The starting design is a 124-residue nanobody directed at the DNA/RNA-binding protein Alba from the TACK group of archaea.

Target sequence: MLSEQRRVTVGNKPLSNYIALVSTFLSQGVKEVVIRGKGENISKAVDLYNILHRRLGDYLKLTNVSIGTERVGGRAVSYIEITLQRTY

Starting nanobody: QVQLQESGGGLEQAGDSLRLSCAASGLSVYLPAMGWFRQAPGKEREFVAYINWIRGSTYYTNSVKGRFTISRDNAKNTVYLQMNSLKPEDTAVYYCARALFFDPDTNADYASYWGQGTQVTVSS

Backbone model:
């Protein structure tokens, strides 16, 4: 079976929607969640991480941060991916 | 599937005590928070109390602080709300809810599962 990892791509919705999505993945037994943000949503992806870390600490452990660029319609767009692992 | 079953509601006199139970069936090991909410007729649902298993923290809304106590048993599948010094304004349907965590600011929005509710009525 494939490892259980799910991605949350942060967009224009309130952070509570993304918190609920993370909660849903974890309730299904998912081990790793990757928070992805692009362009103007990079800060919001970090905000989501900060809320989760404040509430759960190392029970949802930061295991990786990736930064880079990707092309969207011929433009380079910055991104961040934050990987969190459930330790409980 | 995870299901939540409240019990222990009823009709009480002001000043009396009542203990609510919330039993979870199924596996919810990955959602380590449970909370109680209540809804009076014609009012919005309001937060009452929560407990986080992993962090070991509890929180109570101001109107019940010192009167209500949230606790869990050693089996981890049942949470209690001990309600002492009941007042008529405690009259409501009481719901339990389960979540990854509860936050004093946005508690209801974090709930993943809800019980069906149990009625508590407190007369003067």
């Amino acid at each position: 079976m494939l490892s259980e990892q799910r991605r949350v791509t942060v967009g224009n919705k309130p952070l509570s929607n993304y918190i609920a999505l993370v909660s849903t993945f974890l309730s299904q037994g998912v081990k790793e969640v990757v928070i992805r943000g692009k362009g103007e949503n990079i800060s919001k992806a970090v905000d989501l991480y900060n809320i989760l870390h404040r509430r759960l600490g190392d029970y949802l452990k930061l295991t990786n941060v990736s930064i880079g660029t990707e092309r969207v319609g011929g433009r380079a767009v910055s991104y961040i991916e934050i990987t969190l692992q459930r330790t409980y | 599937q995870v299901q939540l079953q409240e019990s222990g509601g009823g009709l009480e006199q002001a000043g009396d005590s009542l203990r609510l139970s919330c039993a979870a069936s199924g596996l919810s090991v990955y959602l380590p928070a449970m909370g109680w909410f209540r809804q009076a007729p014609g009012k919005e649902r309001e937060f009452v109390a929560y407990i986080n298993w992993i962090r070991g923290s509890t929180y109570y809304t101001n109107s019940v602080k010192g009167r209500f106590t949230i606790s869990r048993d050693n089996a981890k599948n049942t949470v209690y709300l001990q309600m002492n010094s009941l007042k008529p304004e405690d009259t409501a349907v009481y719901y339990c809810a389960r979540a990854l965590f509860f936050d004093p600011d946005t508690n209801a929005d974090y709930a993943s599962y809800w019980g069906q509710g149990t009625q508590v009525t407190v007369s003067s």

Residues are numbered sequentially along each chain, without an antibody numbering scheme. All structures and binding outcomes here are computational estimates, and none has been measured.

The nanobody's CDR3 lies across the target's helices: Leu100 meets Leu26 and Leu56, Phe101 and Tyr110 share Ile19, and Asp103 forms a salt bridge with target Arg55. From CDR1, Tyr30 rests on a helix end and hydrogen-bonds through the backbone to target Tyr88. Ile54 of CDR2 lies against target Tyr59 and Tyr88. This design is the first reference, the best so far, on which variants are built and against which they are compared.

## Variant 1: R55W, L100Q, F101D

The binder's Arg55, in CDR2, only grazes the target, while Leu100 and Phe101 cover target Leu26, Leu56, Ile19, Ile51 and Arg55. Predicted affinity falls sharply, and no reliable pose emerges. Polar groups probably suit this largely hydrophobic patch poorly, though the tryptophan may contribute.

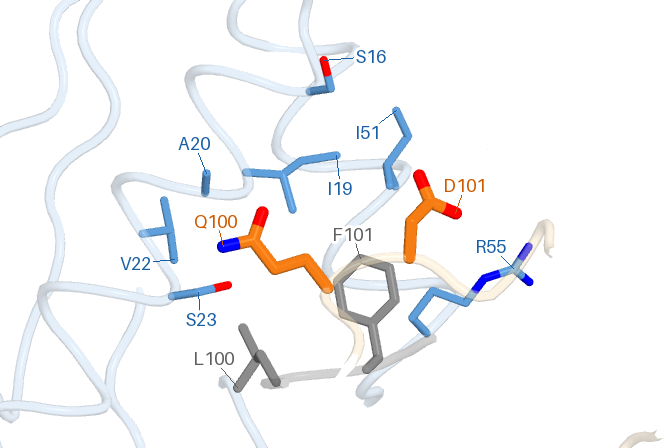
L100Q and F101D, overlaid on the reference pose near target Ile19, Ile51 and Arg55, with old side chains gray, new ones orange and target residues blue. Each close-up shows one of several predicted models, with close polar atoms joined by dashes; the text follows the consensus of the predictions, so the two can differ.

## Variant 2: A99L, S112A

In CDR3, Ala99 has no steady target contact and Ser112 just brushes target Ser23. The variant comes out ahead in the prediction and becomes the reference. Neither new side chain holds the target, but the pose shifts: Tyr30 reaches target Gln28, and binder Arg55 forms a salt bridge with target Asp58. The benefit may arise indirectly, through the shape of the loop.

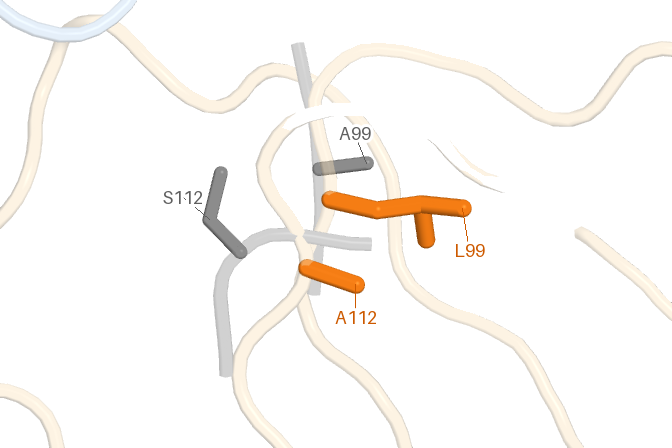
A99L and S112A, with the old binder overlaid on the new pose and no target residue near enough to draw.

## Variant 3: Y30L, Y110D

Tyr30 lies against target Ser27, Gln28, Gly29 and Arg86, and Tyr110 covers target Ile19, Ala20 and Ser23. This is expected to be a much weaker binder, with no dependable pose. Losing two broad rings probably removes too much packing, and aspartate is an unlikely partner for isoleucine and alanine.

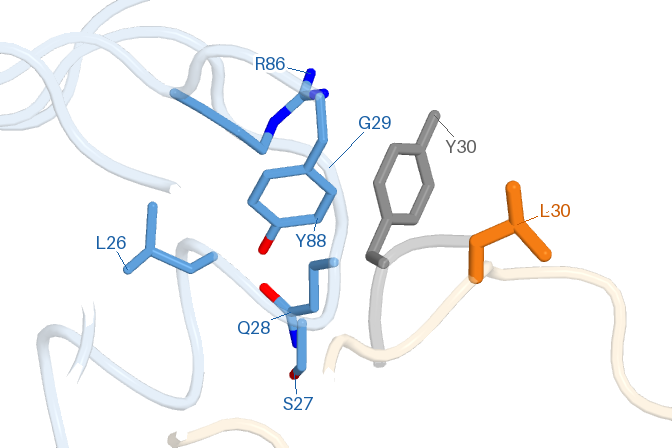
Y30L on the reference pose, near target Ser27, Gly29, Arg86 and Tyr88.

## Variant 4: Y30H, L100Y, F101G

Along with Tyr30, these edits replace Leu100, on target Ser23, Leu26 and Leu56, and Phe101, on target Ile19, Arg55 and Leu56. The variant falls far behind in the prediction and finds no convincing placement. Glycine removes a whole ring and tyrosine may crowd the leucine site, but the three effects cannot be separated.

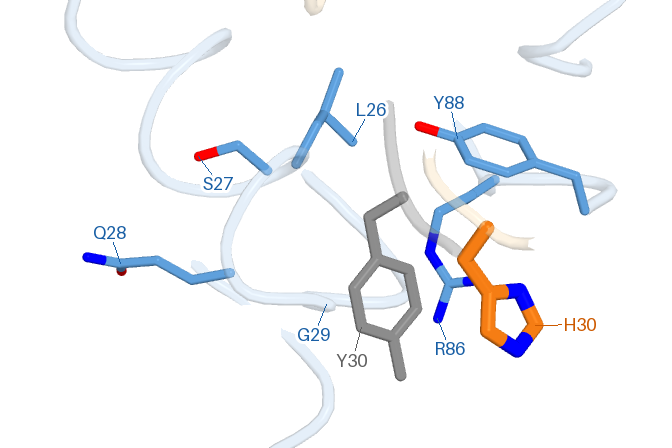
Y30H on the reference pose, near target Ser27, Gln28, Arg86 and Tyr88.

## Variant 5: Y30R, L31F

Tyr30 and its CDR1 neighbor Leu31 both touch target Ser27. Predicted affinity drops steeply, and the pose is uncertain. An arginine near target Arg86 could be repelled, while phenylalanine may be too bulky for position 31.

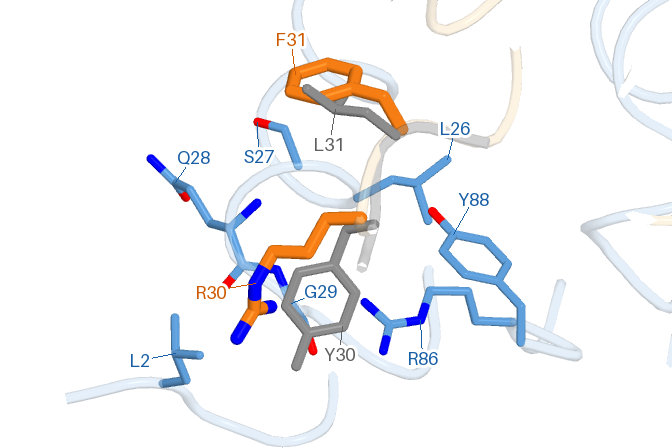
Y30R and L31F near target Ser27, Arg86 and Tyr88.

## Variant 6: Y30S, D105E

Tyr30 caps the helix end, and Asp105 in CDR3 pairs with target Arg55. The result is expected to be a weaker binder. In a shifted pose, Ser30 touches target Arg86 and makes a backbone hydrogen bond to Tyr59, while Glu105 has no steady partner. Leu100 also leaves target Leu26. Keeping the negative charge does not preserve the salt bridge here.

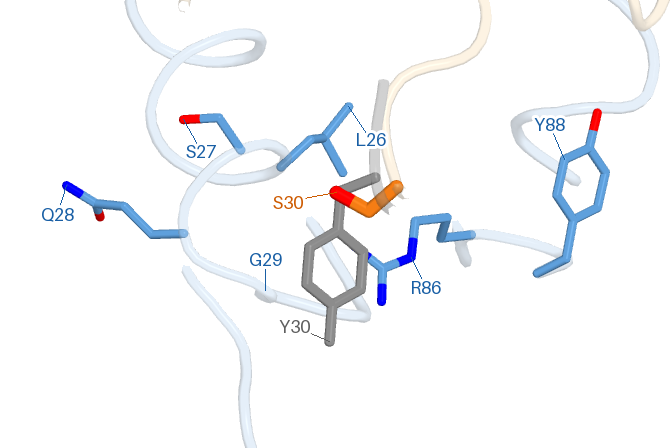
Y30S near target Ser27, Arg86 and Tyr88.

## Variant 7: L100R, F101L, D105I

Leu100 and Phe101 share target Leu56, and Asp105 meets target Arg55. The prediction puts this variant far behind, without a trustworthy pose. The edits place a charge among leucines, shrink an aromatic contact and remove an acid, any of which could be costly.

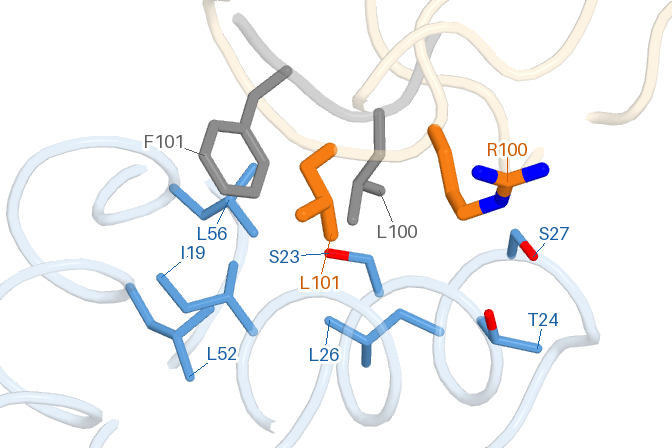
L100R and F101L on the reference pose, near target Ile19, Leu26, Leu52 and Leu56.

## Variant 8: S28T, N52D, A108R

Ser28 in CDR1 and Ala108 in CDR3 have no steady target contacts, whereas Asn52 in CDR2 packs against and hydrogen-bonds to target Tyr59. Predicted affinity rises markedly, and all three edits enter the reference. Asp52 keeps both interactions, Arg108 reaches target Ser16, and Thr28 stays off the target. Binder Arg55 shifts its packing from target Asp58 to Tyr59. A carboxylate may accept the tyrosine's hydrogen bond better than an amide does, though no edit is tested alone.

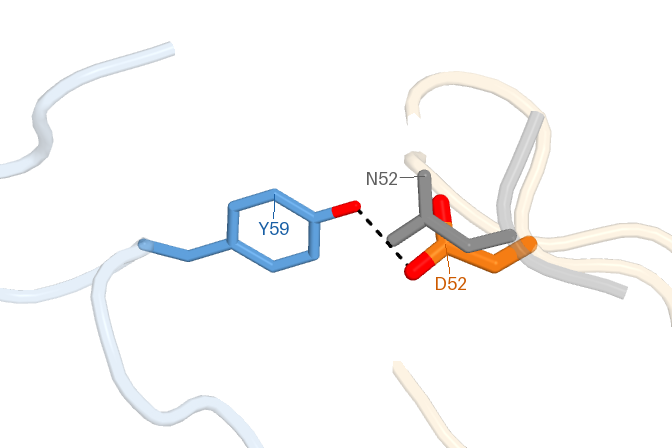
N52D beside target Tyr59.

## Variant 9: Y30P, D52S

Tyr30 spans target Ser27 to Gly29 and Arg86, and Asp52 holds target Tyr59. The variant comes out behind in the prediction. Pro30 touches target Tyr88 and has a backbone hydrogen bond to Tyr59, but leaves the helix end. Ser52 makes no lasting contact, perhaps because it is too short.

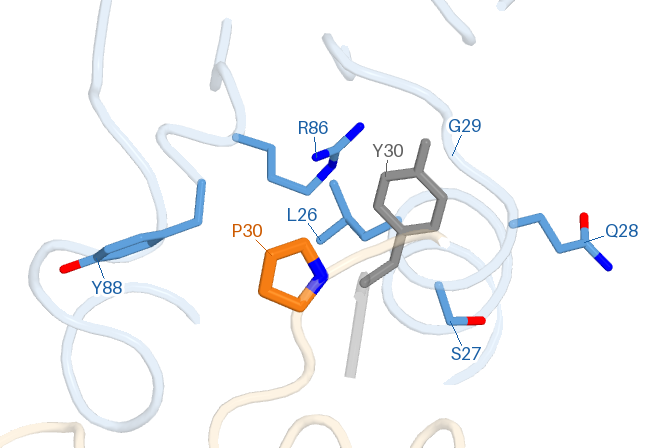
Y30P near target Ser27, Arg86 and Tyr88.

## Variant 10: D103L, D105T

Asp103 pairs with target Arg55, and Asp105 now bridges both Arg54 and Arg55. A much weaker binder is expected, and no pose is well supported. Both edits lie in one acidic stretch, which suggests that the target's adjacent arginines need a countercharge.

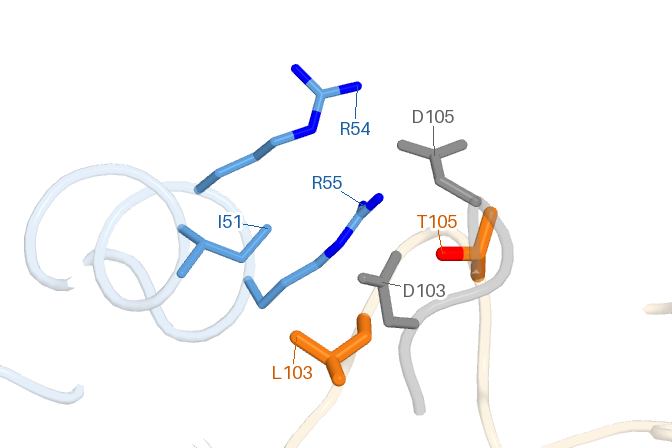
D103L and D105T on the reference pose, near target Ile51, Arg54 and Arg55.

## Variant 11: P32L, R55N, D105Y

Pro32 in CDR1 sits against target Tyr59 and Tyr88, binder Arg55 against Tyr59, and Asp105 against the target's arginine pair. Predicted affinity falls a long way, leaving the placement unresolved. The lost acid is one plausible cause, and replacing the rigid proline may also disturb the fit to the tyrosines.

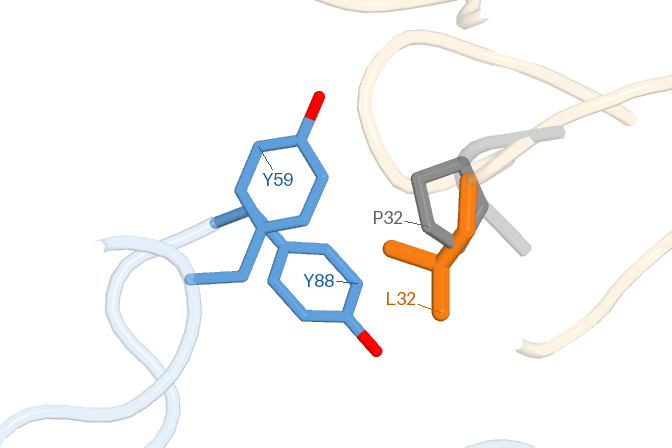
P32L on the reference pose, near target Tyr59 and Tyr88.

## Variant 12: R55K, D109P

Binder Arg55 leans on target Tyr59, while Asp109 in CDR3 has no steady target contact. This variant is expected to be a stronger binder and takes over as the reference. Lys55 keeps the tyrosine contact and forms a salt bridge with target Asp58, although Arg108 loses its packing against target Ser16. Pro109 stays clear of the target and may help by stiffening the loop; the credit could belong to either edit.

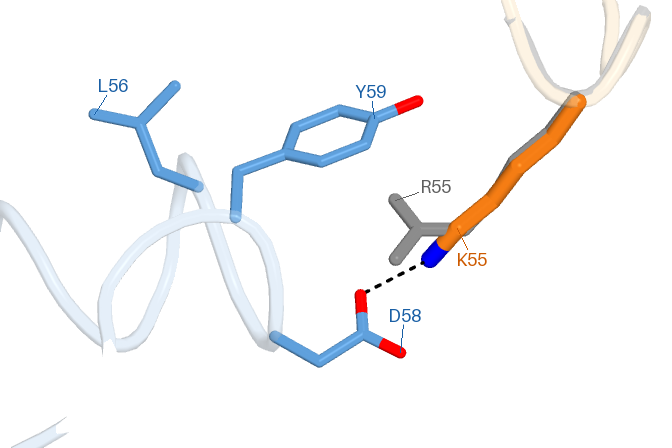
R55K near target Leu56, Asp58 and Tyr59.

## Variant 13: Y30R, L100V, A111N

Tyr30 covers the helix end, Leu100 meets target Leu26 and Leu56, and Ala111 in CDR3 touches target Ser23. The variant lands far behind in the prediction. Val100 still reaches both leucines, and Asn111 adds hydrogen bonds to target Ser23 and Thr24, but Arg30 touches only Tyr88. The new polar contacts apparently cannot make up for what is lost.

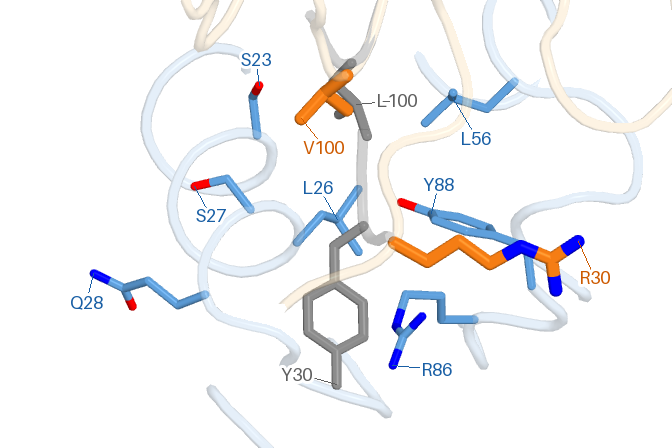
Y30R and L100V near target Leu26, Leu56, Arg86 and Tyr88.

## Variant 14: Y30P, K55R

Tyr30 packs across target Ser27 to Gly29, and Lys55 engages target Asp58 and Tyr59. Predicted affinity declines heavily. The restored arginine keeps both of the lysine's interactions, whereas Pro30 scarcely reaches target Tyr88. Proline lacks both the aromatic ring and a backbone NH, making it the likelier cause.

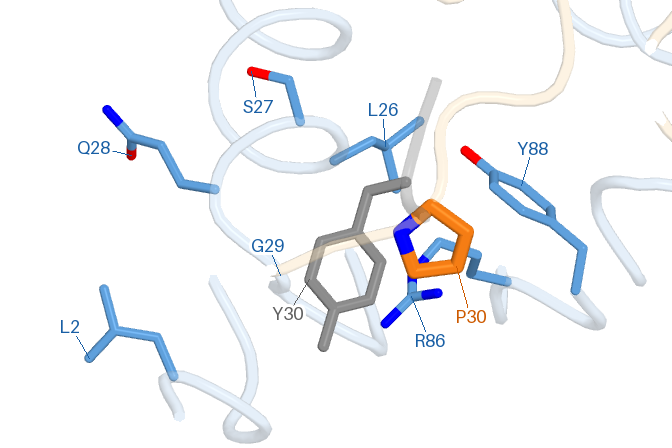
Y30P near target Gly29, Arg86 and Tyr88.

## Variant 15: D52N, K55R

Asp52 and Lys55 both contact target Tyr59, and the lysine also pairs with Asp58. Returning both to their starting identities gives what is expected to be a weaker binder. Asn52 retains the hydrogen bond and binder Arg55 the salt bridge, though its packing moves from Tyr59 to Asp58. The contacts explain little, but the result favors aspartate and lysine as a pair.

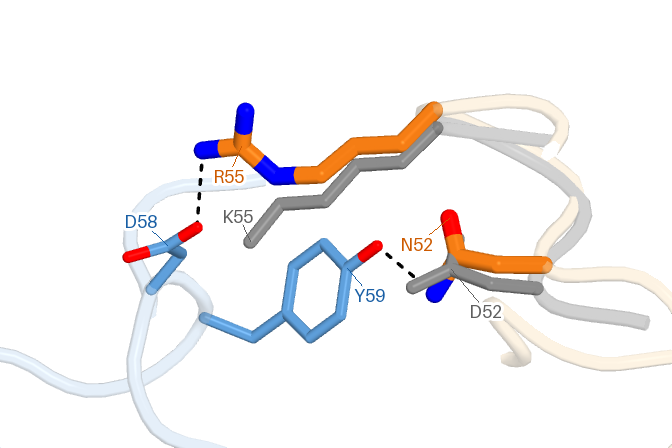
D52N and K55R beside target Asp58 and Tyr59.

## Variant 16: Y30F, R108F

Tyr30 has its backbone hydrogen bond to target Tyr88, and Arg108 is now modelled with a hydrogen bond to target Ser16. This variant trails far behind in the prediction. Phe30 only packs against Tyr88, and Phe108 has no steady contact. Binder Val29 moves onto target Ser27 and Gly29. A ring alone may be insufficient at position 30, although the loss of Arg108 clouds that inference.

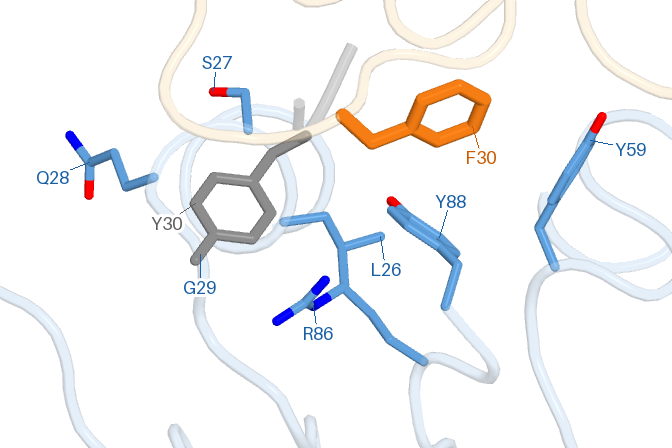
Y30F near target Ser27, Gly29, Arg86 and Tyr88.

## Variant 17: Y30Q, D52E

Tyr30 reaches from target Ser27 to Arg86, and Asp52 hydrogen-bonds to target Tyr59. Predicted affinity is much lower. Gln30 preserves the backbone bond to target Tyr88 and touches Ser27 and Gly29, but misses Gln28 and Arg86. Glu52 packs against Tyr59 without the hydrogen bond, suggesting that length matters as well as charge.

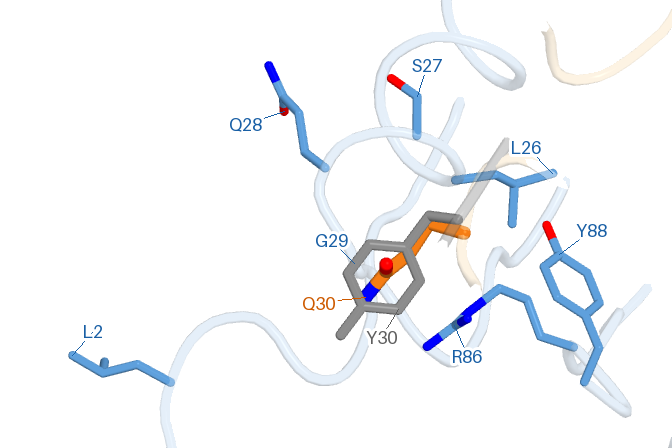
Y30Q near target Ser27, Gly29, Arg86 and Tyr88.

## Variant 18: I54Y, A111G

Ile54 rests on target Tyr59 and Tyr88, and Ala111 on target Ser23. Predicted affinity is essentially unchanged, so the reference stays. Tyr54 meets the same two rings. Gly111 and binder Tyr113 gain hydrogen bonds to target Ser27, while Tyr30 loses its packing on Ser27 to Gly29. These gains and losses may cancel.

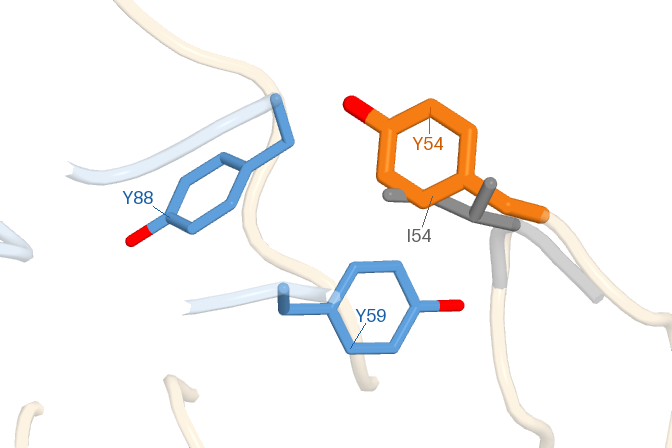
I54Y beside target Tyr59 and Tyr88.

## Variant 19: Y30D, D105Q

Tyr30 lies against the helix end and target Arg86, while Asp105 bridges target Arg54 and Arg55. The variant is expected to be a far weaker binder. Asp30 touches only target Tyr88, forming no salt bridge with Arg86. Gln105 offers a hydrogen bond to target Arg55, probably a poor substitute for charge pairing with both arginines.

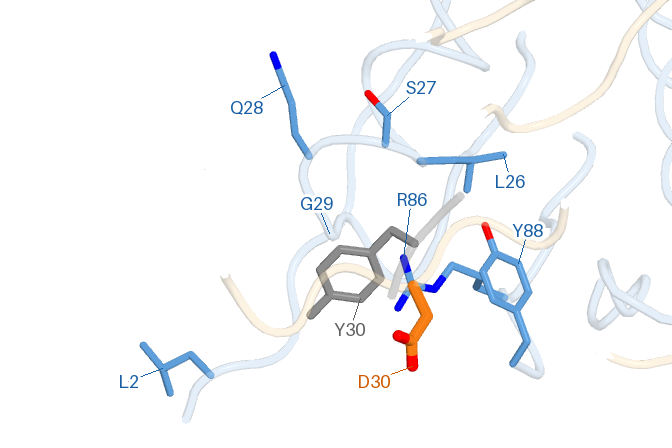
Y30D near target Ser27, Arg86 and Tyr88.

## What the target asks of a binder

The best design is variant 12, which carries S28T, N52D, R55K, A99L, A108R, D109P and S112A. Its interface is modelled with confidence, and it is predicted to bind much more strongly than the starting nanobody.

Final nanobody: QVQLQESGGGLEQAGDSLRLSCAASGLTVYLPAMGWFRQAPGKEREFVAYIDWIKGSTYYTNSVKGRFTISRDNAKNTVYLQMNSLKPEDTAVYYCARLLFFDPDTNRPYAAYWGQGTQVTVSS

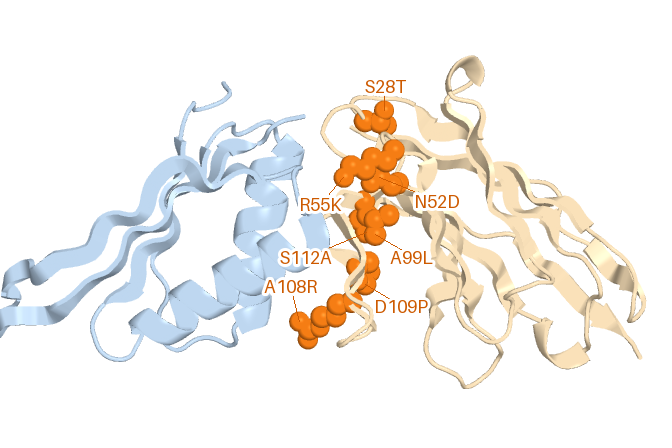
The final complex, with the target pale blue, the binder pale orange and side chains that differ from the start as orange spheres.

The predictions favor hydrophobic cover for the target's helices: Leu100 on Leu26 and Leu56, Phe101 on Ile19, Leu52 and Leu56, and Tyr110 on Ile19 and Ala20. Next to this patch, target Arg54 and Arg55 are best met by the short acids Asp103 and Asp105.

At binder position 30 they favor tyrosine, which combines broad packing with a backbone hydrogen bond to target Tyr88. Every variant replacing it falls behind in the prediction, although each carries other edits too.

Around target Tyr59 and Asp58, the preferred set is a compact Pro32, a hydrogen-bonding Asp52, a positive Lys55 and a sizeable hydrophobic or aromatic residue at position 54. At the edge, Arg108 can reach target Ser16.

The predicted gains come from edits at the rim and at loop positions off the target, with the central contacts left intact. The edits to avoid are those that put charge into the hydrophobic patch, remove its aromatic cover, neutralize the acidic pair or replace Tyr30.